# Fitting a nanobody to a DUF3617 family protein

How does a binder grip a β-sheet on which charged, polar and oily side chains lie side by side? Covering hydrocarbon is favorable, but stripping water from a neighboring charge is costly. Our target, a DUF3617 family protein from Alphaproteobacteria, poses this problem. All structures and binding outcomes here are computed predictions, and none has been measured.

Target: MFGQLRPGTWGIRERGEDRARRVCLRSERDLVQLRHRGQSCRRIVIEDNASAATIQYSCGGSGYGRTSIRRESPDLVQLRTDGFDGGAPFSFEAEGRRVGDCR

Starting nanobody: QVQLQESGGGLVQAGGSLRLSCAASGRTDSMDFMGWFRQAPGKEREFVTAILFIGGITNYADSVKGRFTISRDNAKNTAYLQMNSLKPEDTAVYYCAGNDSPSGLSKPMKIYWGQGTQVTVSS

Co-folded model of the target and the binder:
Amino acid sequence: MFGQLRPGTWGIRERGEDRARRVCLRSERDLVQLRHRGQSCRRIVIEDNASAATIQYSCGGSGYGRTSIRRESPDLVQLRTDGFDGGAPFSFEAEGRRVGDCR
Amino acid sequence: QVQLQESGGGLVQAGGSLRLSCAASGRTDSMDFMGWFRQAPGKEREFVTAILFIGGITNYADSVKGRFTISRDNAKNTAYLQMNSLKPEDTAVYYCAGNDSPSGLSKPMKIYWGQGTQVTVSS
Repeated sequence: MFGQLRPGTWGIRERGEDRARRVCLRSERDLVQLRHRGQSCRRIVIEDNASAATIQYSCGGSGYGRTSIRRESPDLVQLRTDGFDGGAPFSFEAEGRRVGDCR
Repeated sequence: QVQLQESGGGLVQAGGSLRLSCAASGRTDSMDFMGWFRQAPGKEREFVTAILFIGGITNYADSVKGRFTISRDNAKNTAYLQMNSLKPEDTAVYYCAGNDSPSGLSKPMKIYWGQGTQVTVSS
């Protein structure tokens, strides 16, 4: 799935939010670890095919997450991520759309 | 639905040990993790430990590493927390957590919580 995505800067917009957060897609963790960005976490691939992926990841005491991603095009994904950031649960859907090159 | 029930809490002297249990019942076939959180009076709930069923990955808060051990009995859908070398700062209500992890984007992962069990560590 991730090899089918165009590299570059992606806007990630959580459902119900007006603004998108920009992310430079350098590796799959940039879309997977939205609440644990920049952390080196252990990952388990649950599913990974041409159009979809589901990844579980664990960041030790910082928590864990599960991210499901469906590719609609090389520039567009729908995702859902659930887990814990420390003791705080998170659960949200988001749309990722490629918006340009990374700087 | 998943239901979680903690047991094994109580009063213990500093330096002592306790073993907590969390039994999961109901529709448990979609669970893929179990864990423990704690909340002391006047503080936010904090992560203690979890075990991911696939891969057997365990994680610990820094404050409990080396003292606490999580394990799971797959056949009984039960997680255990062995707490050794207890300190007064470990005093809290301990909550078990687990999930319902449906596949794909159509359903959110549901988090289930136990009612909590009190652990009190006296000096």

Numbering runs sequentially along each chain, without an antibody scheme. Substitutions are always in the binder, whose binding loops are CDR1, CDR2 and CDR3.

## Round 1: L105E

Leu105 in CDR3 rests against the target's Ser68, Arg70, Gln78, Leu79 and Arg80. Does L105E make this a weaker binder?

Result: Yes, it is predicted to be weaker, so leucine stays. No reliable pose emerges. Despite the arginines, this patch seems to prefer hydrocarbon to an acid.

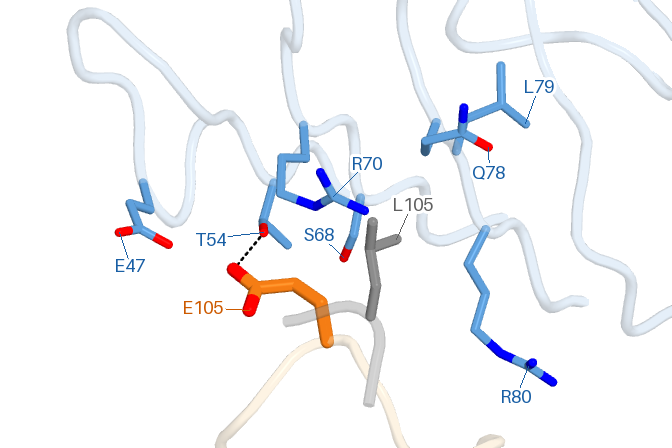
L105E is shown near target Ser68, Arg70 and Arg80, with the old side chain gray, the new one orange and target residues blue. Here and below, any dashes link polar atoms that lie close in one sampled model; the text goes by what most predictions agree on, which may be fewer bonds.

## Round 2: D32Y

Asp32 in CDR1 hydrogen-bonds to the target's Gln56. Does D32Y weaken binding?

Result: No, predicted binding looks unaffected, and aspartate stays. Tyrosine lies against target Tyr64 and Arg66 and hydrogen-bonds to Asp82, while further bonds form elsewhere. These added contacts do not explain the tie.

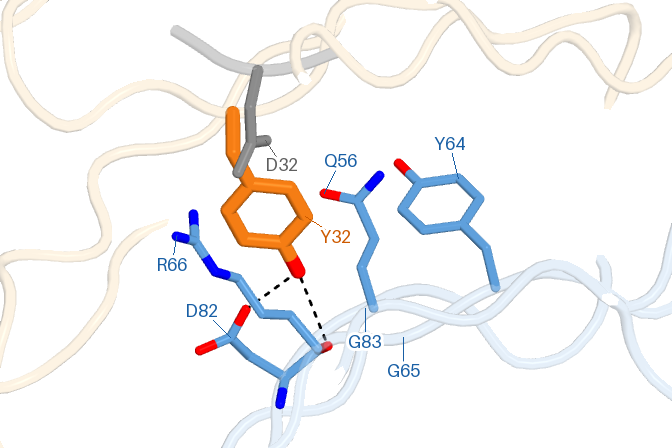
D32Y is shown with target Gln56, Tyr64, Arg66 and Asp82.

## Round 3: G55D/S101F

Gly55 in CDR2 grazes target Ile44, and Ser101 in CDR3 hydrogen-bonds to target Arg66. Is binding up, down or flat after G55D/S101F?

Result: Up, by prediction, making this the best design so far. Asp55 packs against Ile44 and Phe101 against Arg66, although binder Leu105 loses some contacts. Larger side chains may cover the sheet better, but neither substitution can be credited alone.

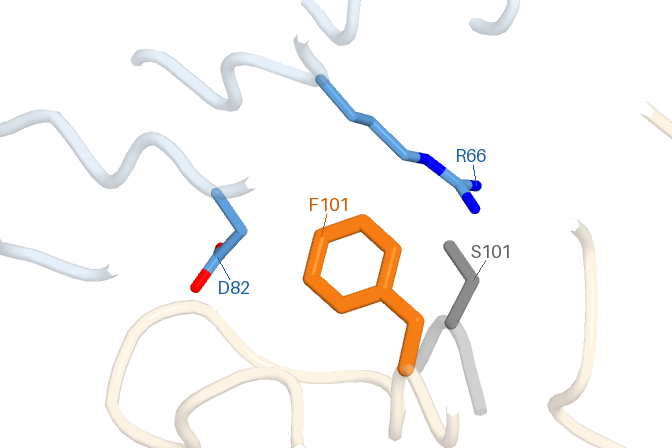
S101F is shown with target Arg66 and Asp82.

## Round 4: L52Q/P108R

Leu52 in CDR2 contacts target Gln56 and Tyr64; Pro108 in CDR3 skims target Arg80, Asp82 and Ser91. Does L52Q/P108R bind less or more avidly than the best design so far?

Result: Less avidly in the model, so both are dropped. Gln52 hydrogen-bonds to target Gln56 and Ser58, but Arg108 sits beside Arg80, and binder Trp113 loses target Phe84. Repulsion between the arginines may contribute.

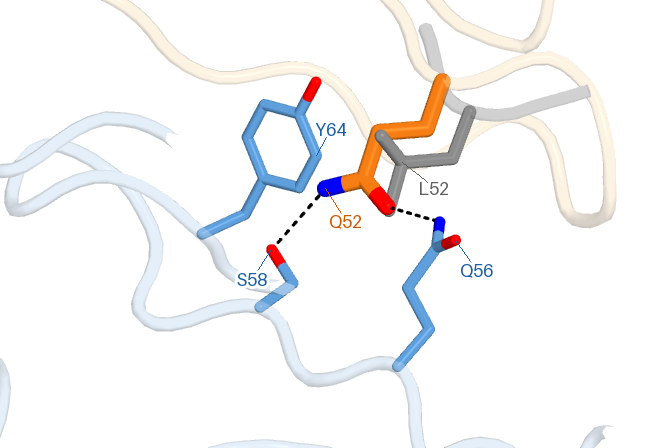
L52Q is shown with target Gln56, Ser58 and Tyr64.

## Round 5: I54L/M109V

Ile54 in CDR2 touches target Ile46. Met109 in CDR3 lies against target Asp82 and bonds to it through the binder's backbone. Is I54L/M109V a weaker binder?

Result: Yes, it is computed to be far weaker, and is discarded without a trustworthy pose. Both positions stay hydrophobic, so shape probably matters at one or both.

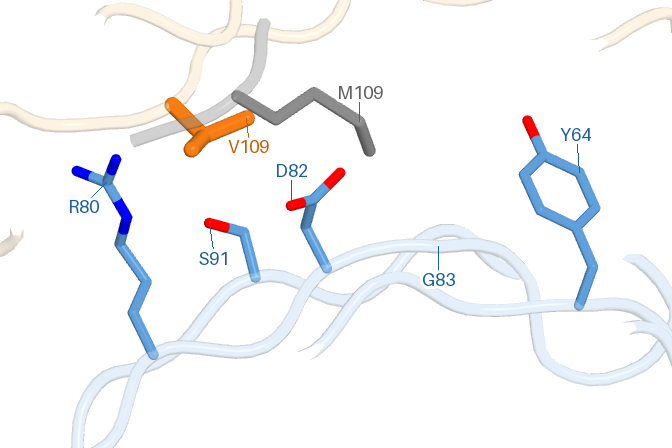
M109V is shown with target Arg80, Asp82 and Gly83.

## Round 6: I57L/L105S

Ile57 in CDR2 meets target Arg42 and Ile44, while Leu105 now touches target Ser68 and Arg70. Does I57L/L105S weaken binding?

Result: It does, by prediction, and neither is kept. The pose is uncertain. Losing hydrocarbon at position 105 would fit round 1, though Leu57 may share the blame.

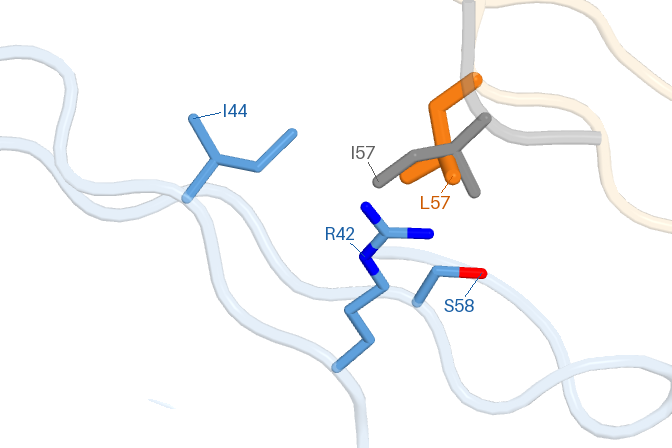
I57L is shown with target Arg42, Ile44 and Ser58.

## Round 7: N59V

Asn59 in CDR2 hydrogen-bonds to the target's Ser58 and Gly60 backbone. Up, down or flat after N59V?

Result: Predicted binding goes down, so asparagine stays. The complex cannot be placed confidently, but valine's side chain can form neither bond, which likely explains the loss.

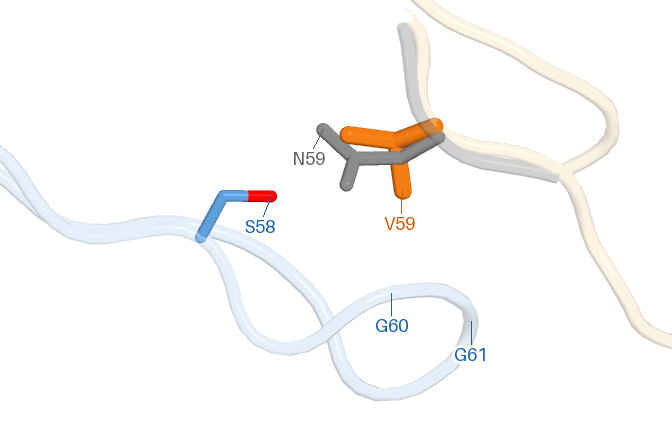
N59V is shown with target Ser58, Gly60 and Gly61.

## Round 8: N99V/I111F

In CDR3, Asn99 brushes target Tyr64 and Ile111 leans on target Phe84. Does N99V/I111F bind less or more avidly?

Result: Less avidly, as modelled, and the pair is set aside. Without a dependable pose, crowding by the new ring or loss of the polar amide remains conjecture.

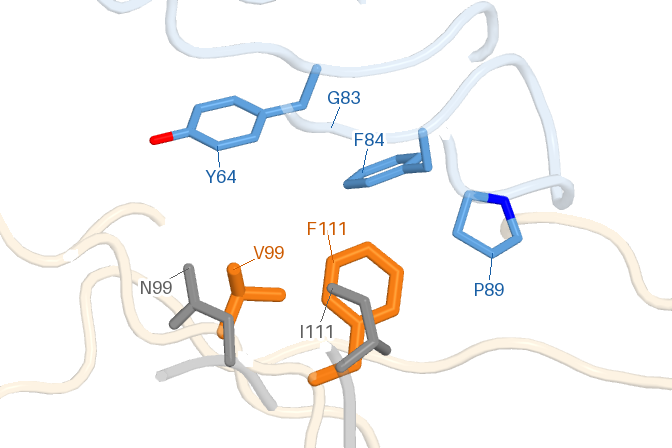
I111F and N99V are shown with target Tyr64, Phe84 and Pro89.

## Round 9: D32T/L52Y/D55N

Asp32 now forms a salt bridge with target Arg66. Leu52 contacts target Gln56 and Tyr64, and Asp55 meets target Ile44. Does D32T/L52Y/D55N make a weaker binder?

Result: Yes, far weaker by prediction, and none is retained. No convincing pose appears. Removing acids near an arginine-rich surface could hurt, as could tyrosine's bulk.

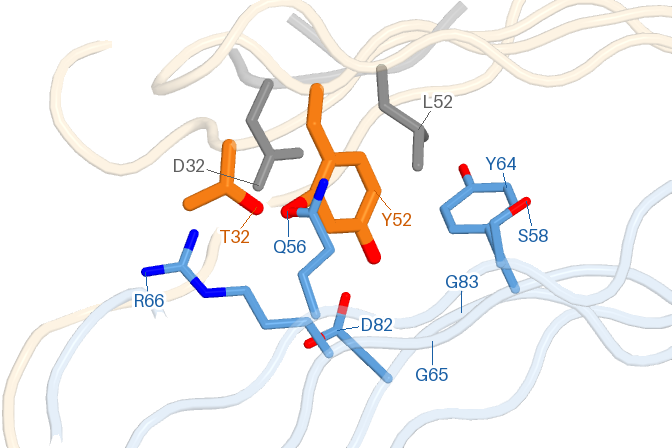
L52Y and D32T are shown with target Gln56, Tyr64 and Arg66.

## Round 10: L52A

Leu52 still lies against target Gln56 and Tyr64. Does trimming it with L52A weaken binding?

Result: No, it greatly strengthens predicted binding, giving the best design so far. Ala52 hardly reaches Gln56, but binder Phe33 now contacts that residue, and Phe101 gains target Tyr64 and Gly65. A small side chain probably lets these rings settle onto the sheet, consistent with the setbacks involving glutamine and tyrosine here.

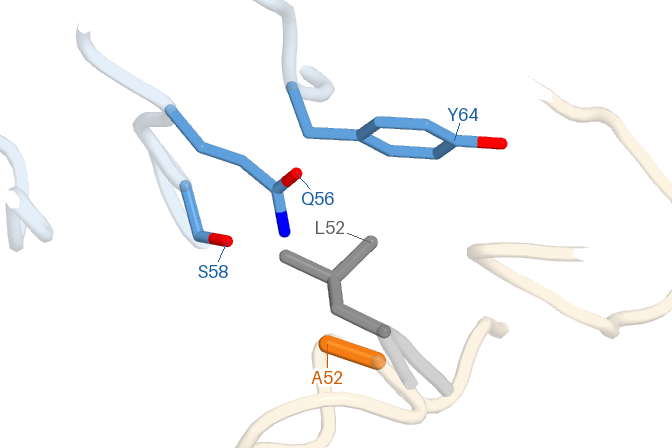
L52A is shown with target Gln56, Ser58 and Tyr64.

## Round 11: N99W/L105E

Asn99 now hydrogen-bonds to target Tyr64, and Leu105 again covers its original patch. Where does binding go after N99W/L105E: up, down or flat?

Result: Far down in the calculation, so both are rejected. No pose is reliable. Glutamate already hurts alone in round 1, and tryptophan may add crowding while sacrificing the hydrogen bond.

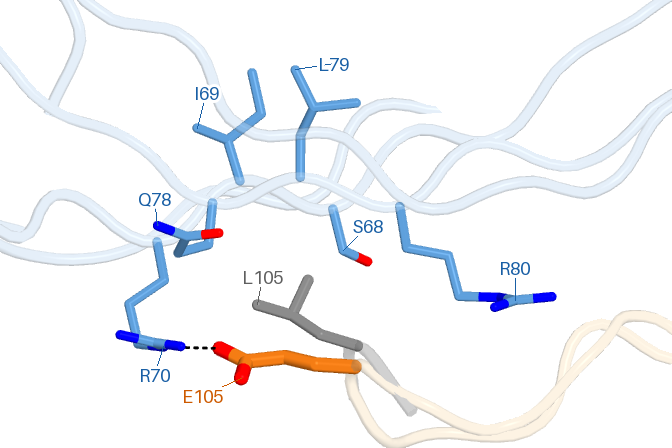
L105E is shown with target Ser68, Arg70, Gln78 and Arg80.

## Round 12: G104Q

Gly104 in CDR3 lightly touches target Ser68 and Arg80. Does G104Q bind less or more avidly?

Result: About equally avidly, by prediction, and glycine stays. Glutamine finds no lasting target contact, so it presumably faces water.

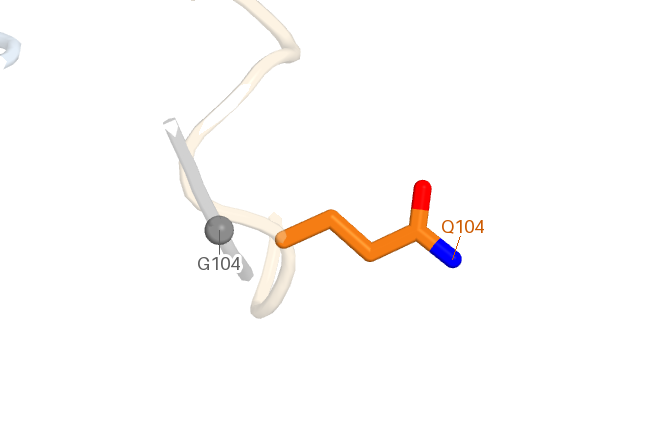
G104Q is shown with no target residue close enough to draw.

## Round 13: M31L/I57T

Met31 in CDR1 has no consistent target contact, while Ile57 rests on target Arg42. Is M31L/I57T a weaker binder?

Result: It is actually predicted to be stronger, and becomes the best design so far. Leu31 remains unengaged, Thr57 only grazes target Arg42 and Ser58, and binder Met109 gains target Pro89. Threonine may suit its polar neighbors, but the contacts offer no clear explanation.

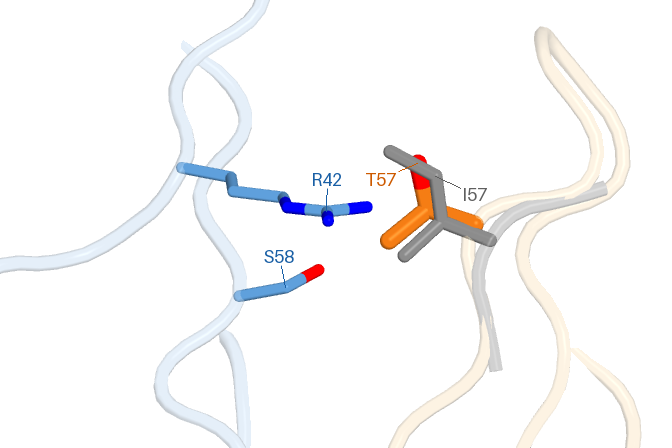
I57T is shown with target Arg42 and Ser58.

## Round 14: P102G/S103P/K107R

In CDR3, Pro102 and Ser103 lack stable target contacts, while Lys107's backbone hydrogen-bonds to target Arg80. Does P102G/S103P/K107R weaken binding?

Result: No, modelled binding strengthens, and all three carry forward. The new residues scarcely touch the target. However, binder Gly104 gains a backbone hydrogen bond to target Ser68 and Leu105 reaches target Ile69, while Met109 loses target Phe84 and Pro89. Moving the proline may reshape the loop, though no substitution is isolated.

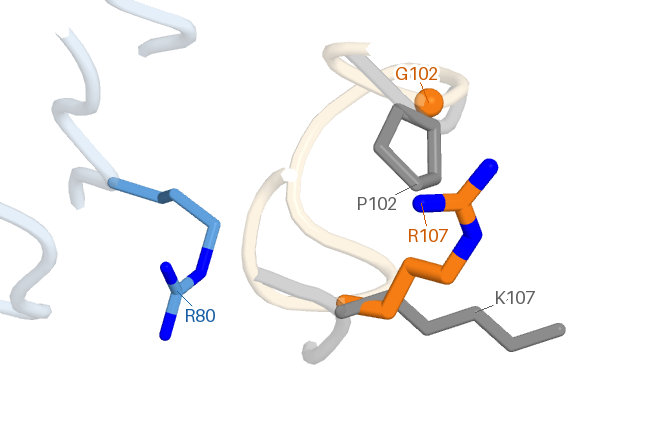
K107R and P102G are shown with target Arg80.

## Round 15: D32E/F101R

Asp32 pairs with target Arg66, and Phe101 spreads across target Tyr64, Gly65, Arg66 and Asp82. Up, down or flat after D32E/F101R?

Result: Predicted binding falls sharply, and neither is adopted. There is no credible pose. Replacing a ring with positive charge beside Arg66 is a plausible cause, and the longer acid may also fit poorly.

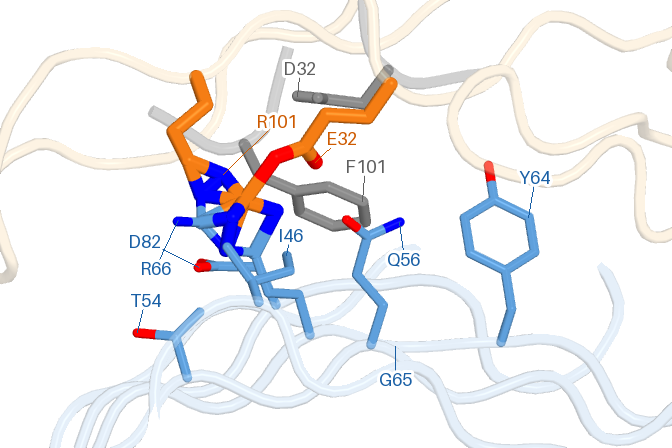
F101R and D32E are shown with target Tyr64, Arg66 and Asp82.

## Round 16: G56D

Gly56 in CDR2 makes no sustained target contact. Does G56D bind less or more avidly?

Result: About equally avidly in the model, so glycine remains. Aspartate also finds no partner, suggesting that this position lies outside the interface.

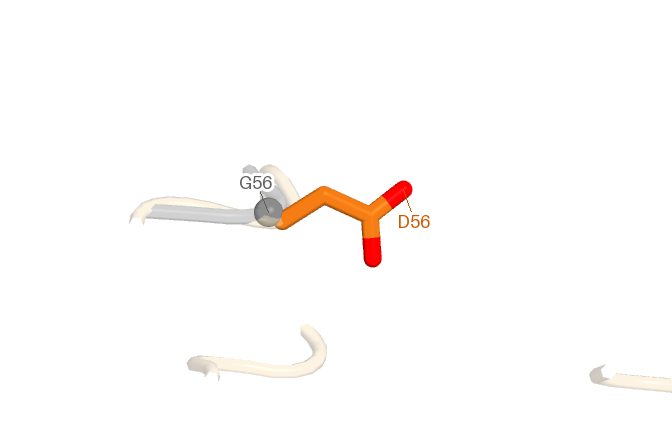
G56D is shown with no target residue near enough to draw.

## What this target wants

The best design overall carries M31L/L52A/G55D/I57T/S101F/P102G/S103P/K107R and is predicted to bind far better than the starting nanobody.

Final nanobody: QVQLQESGGGLVQAGGSLRLSCAASGRTDSLDFMGWFRQAPGKEREFVTAIAFIDGTTNYADSVKGRFTISRDNAKNTAYLQMNSLKPEDTAVYYCAGNDFGPGLSRPMKIYWGQGTQVTVSS

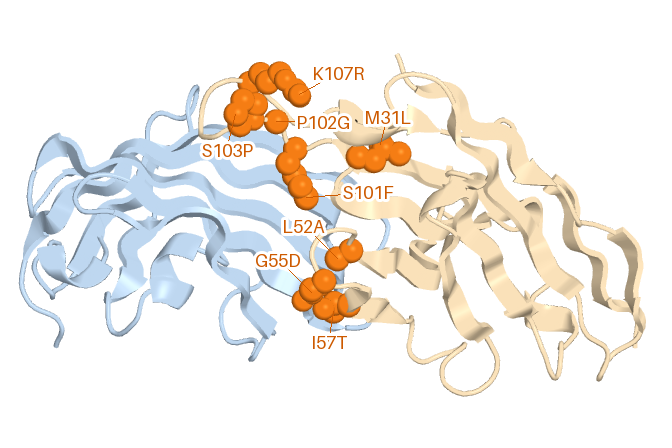
The final complex is shown with the target pale blue, the binder pale orange and side chains that differ from the start as orange spheres.

The predictions favor aromatic rings at binder positions 33 and 101 around target Tyr64, with a small residue at 52, the only improvement traced to a single substitution. They also favor hydrophobic cover: Leu105 beside target Arg70 and Arg80, Met109 over target Asp82 and Gly83, and Ile111 with framework Phe37 and Trp113 around target Phe84.

Polar groups are favored where they have partners. Binder Asn59 bonds to target Ser58 and Gly60, Asn99 to target Tyr64, Asp55 and Thr57 to target Arg42, and Asp32 to target Arg66, although the starting design tolerates tyrosine at 32.

The predictions disfavor glutamate at binder position 105 and valine at 59. Less certainly, because the evidence comes from combined substitutions, they discourage bulk at 52, hydrophobic replacements at 99, altered branching at 54 or 109, and arginine at 101 or 108, next to the target's own arginines.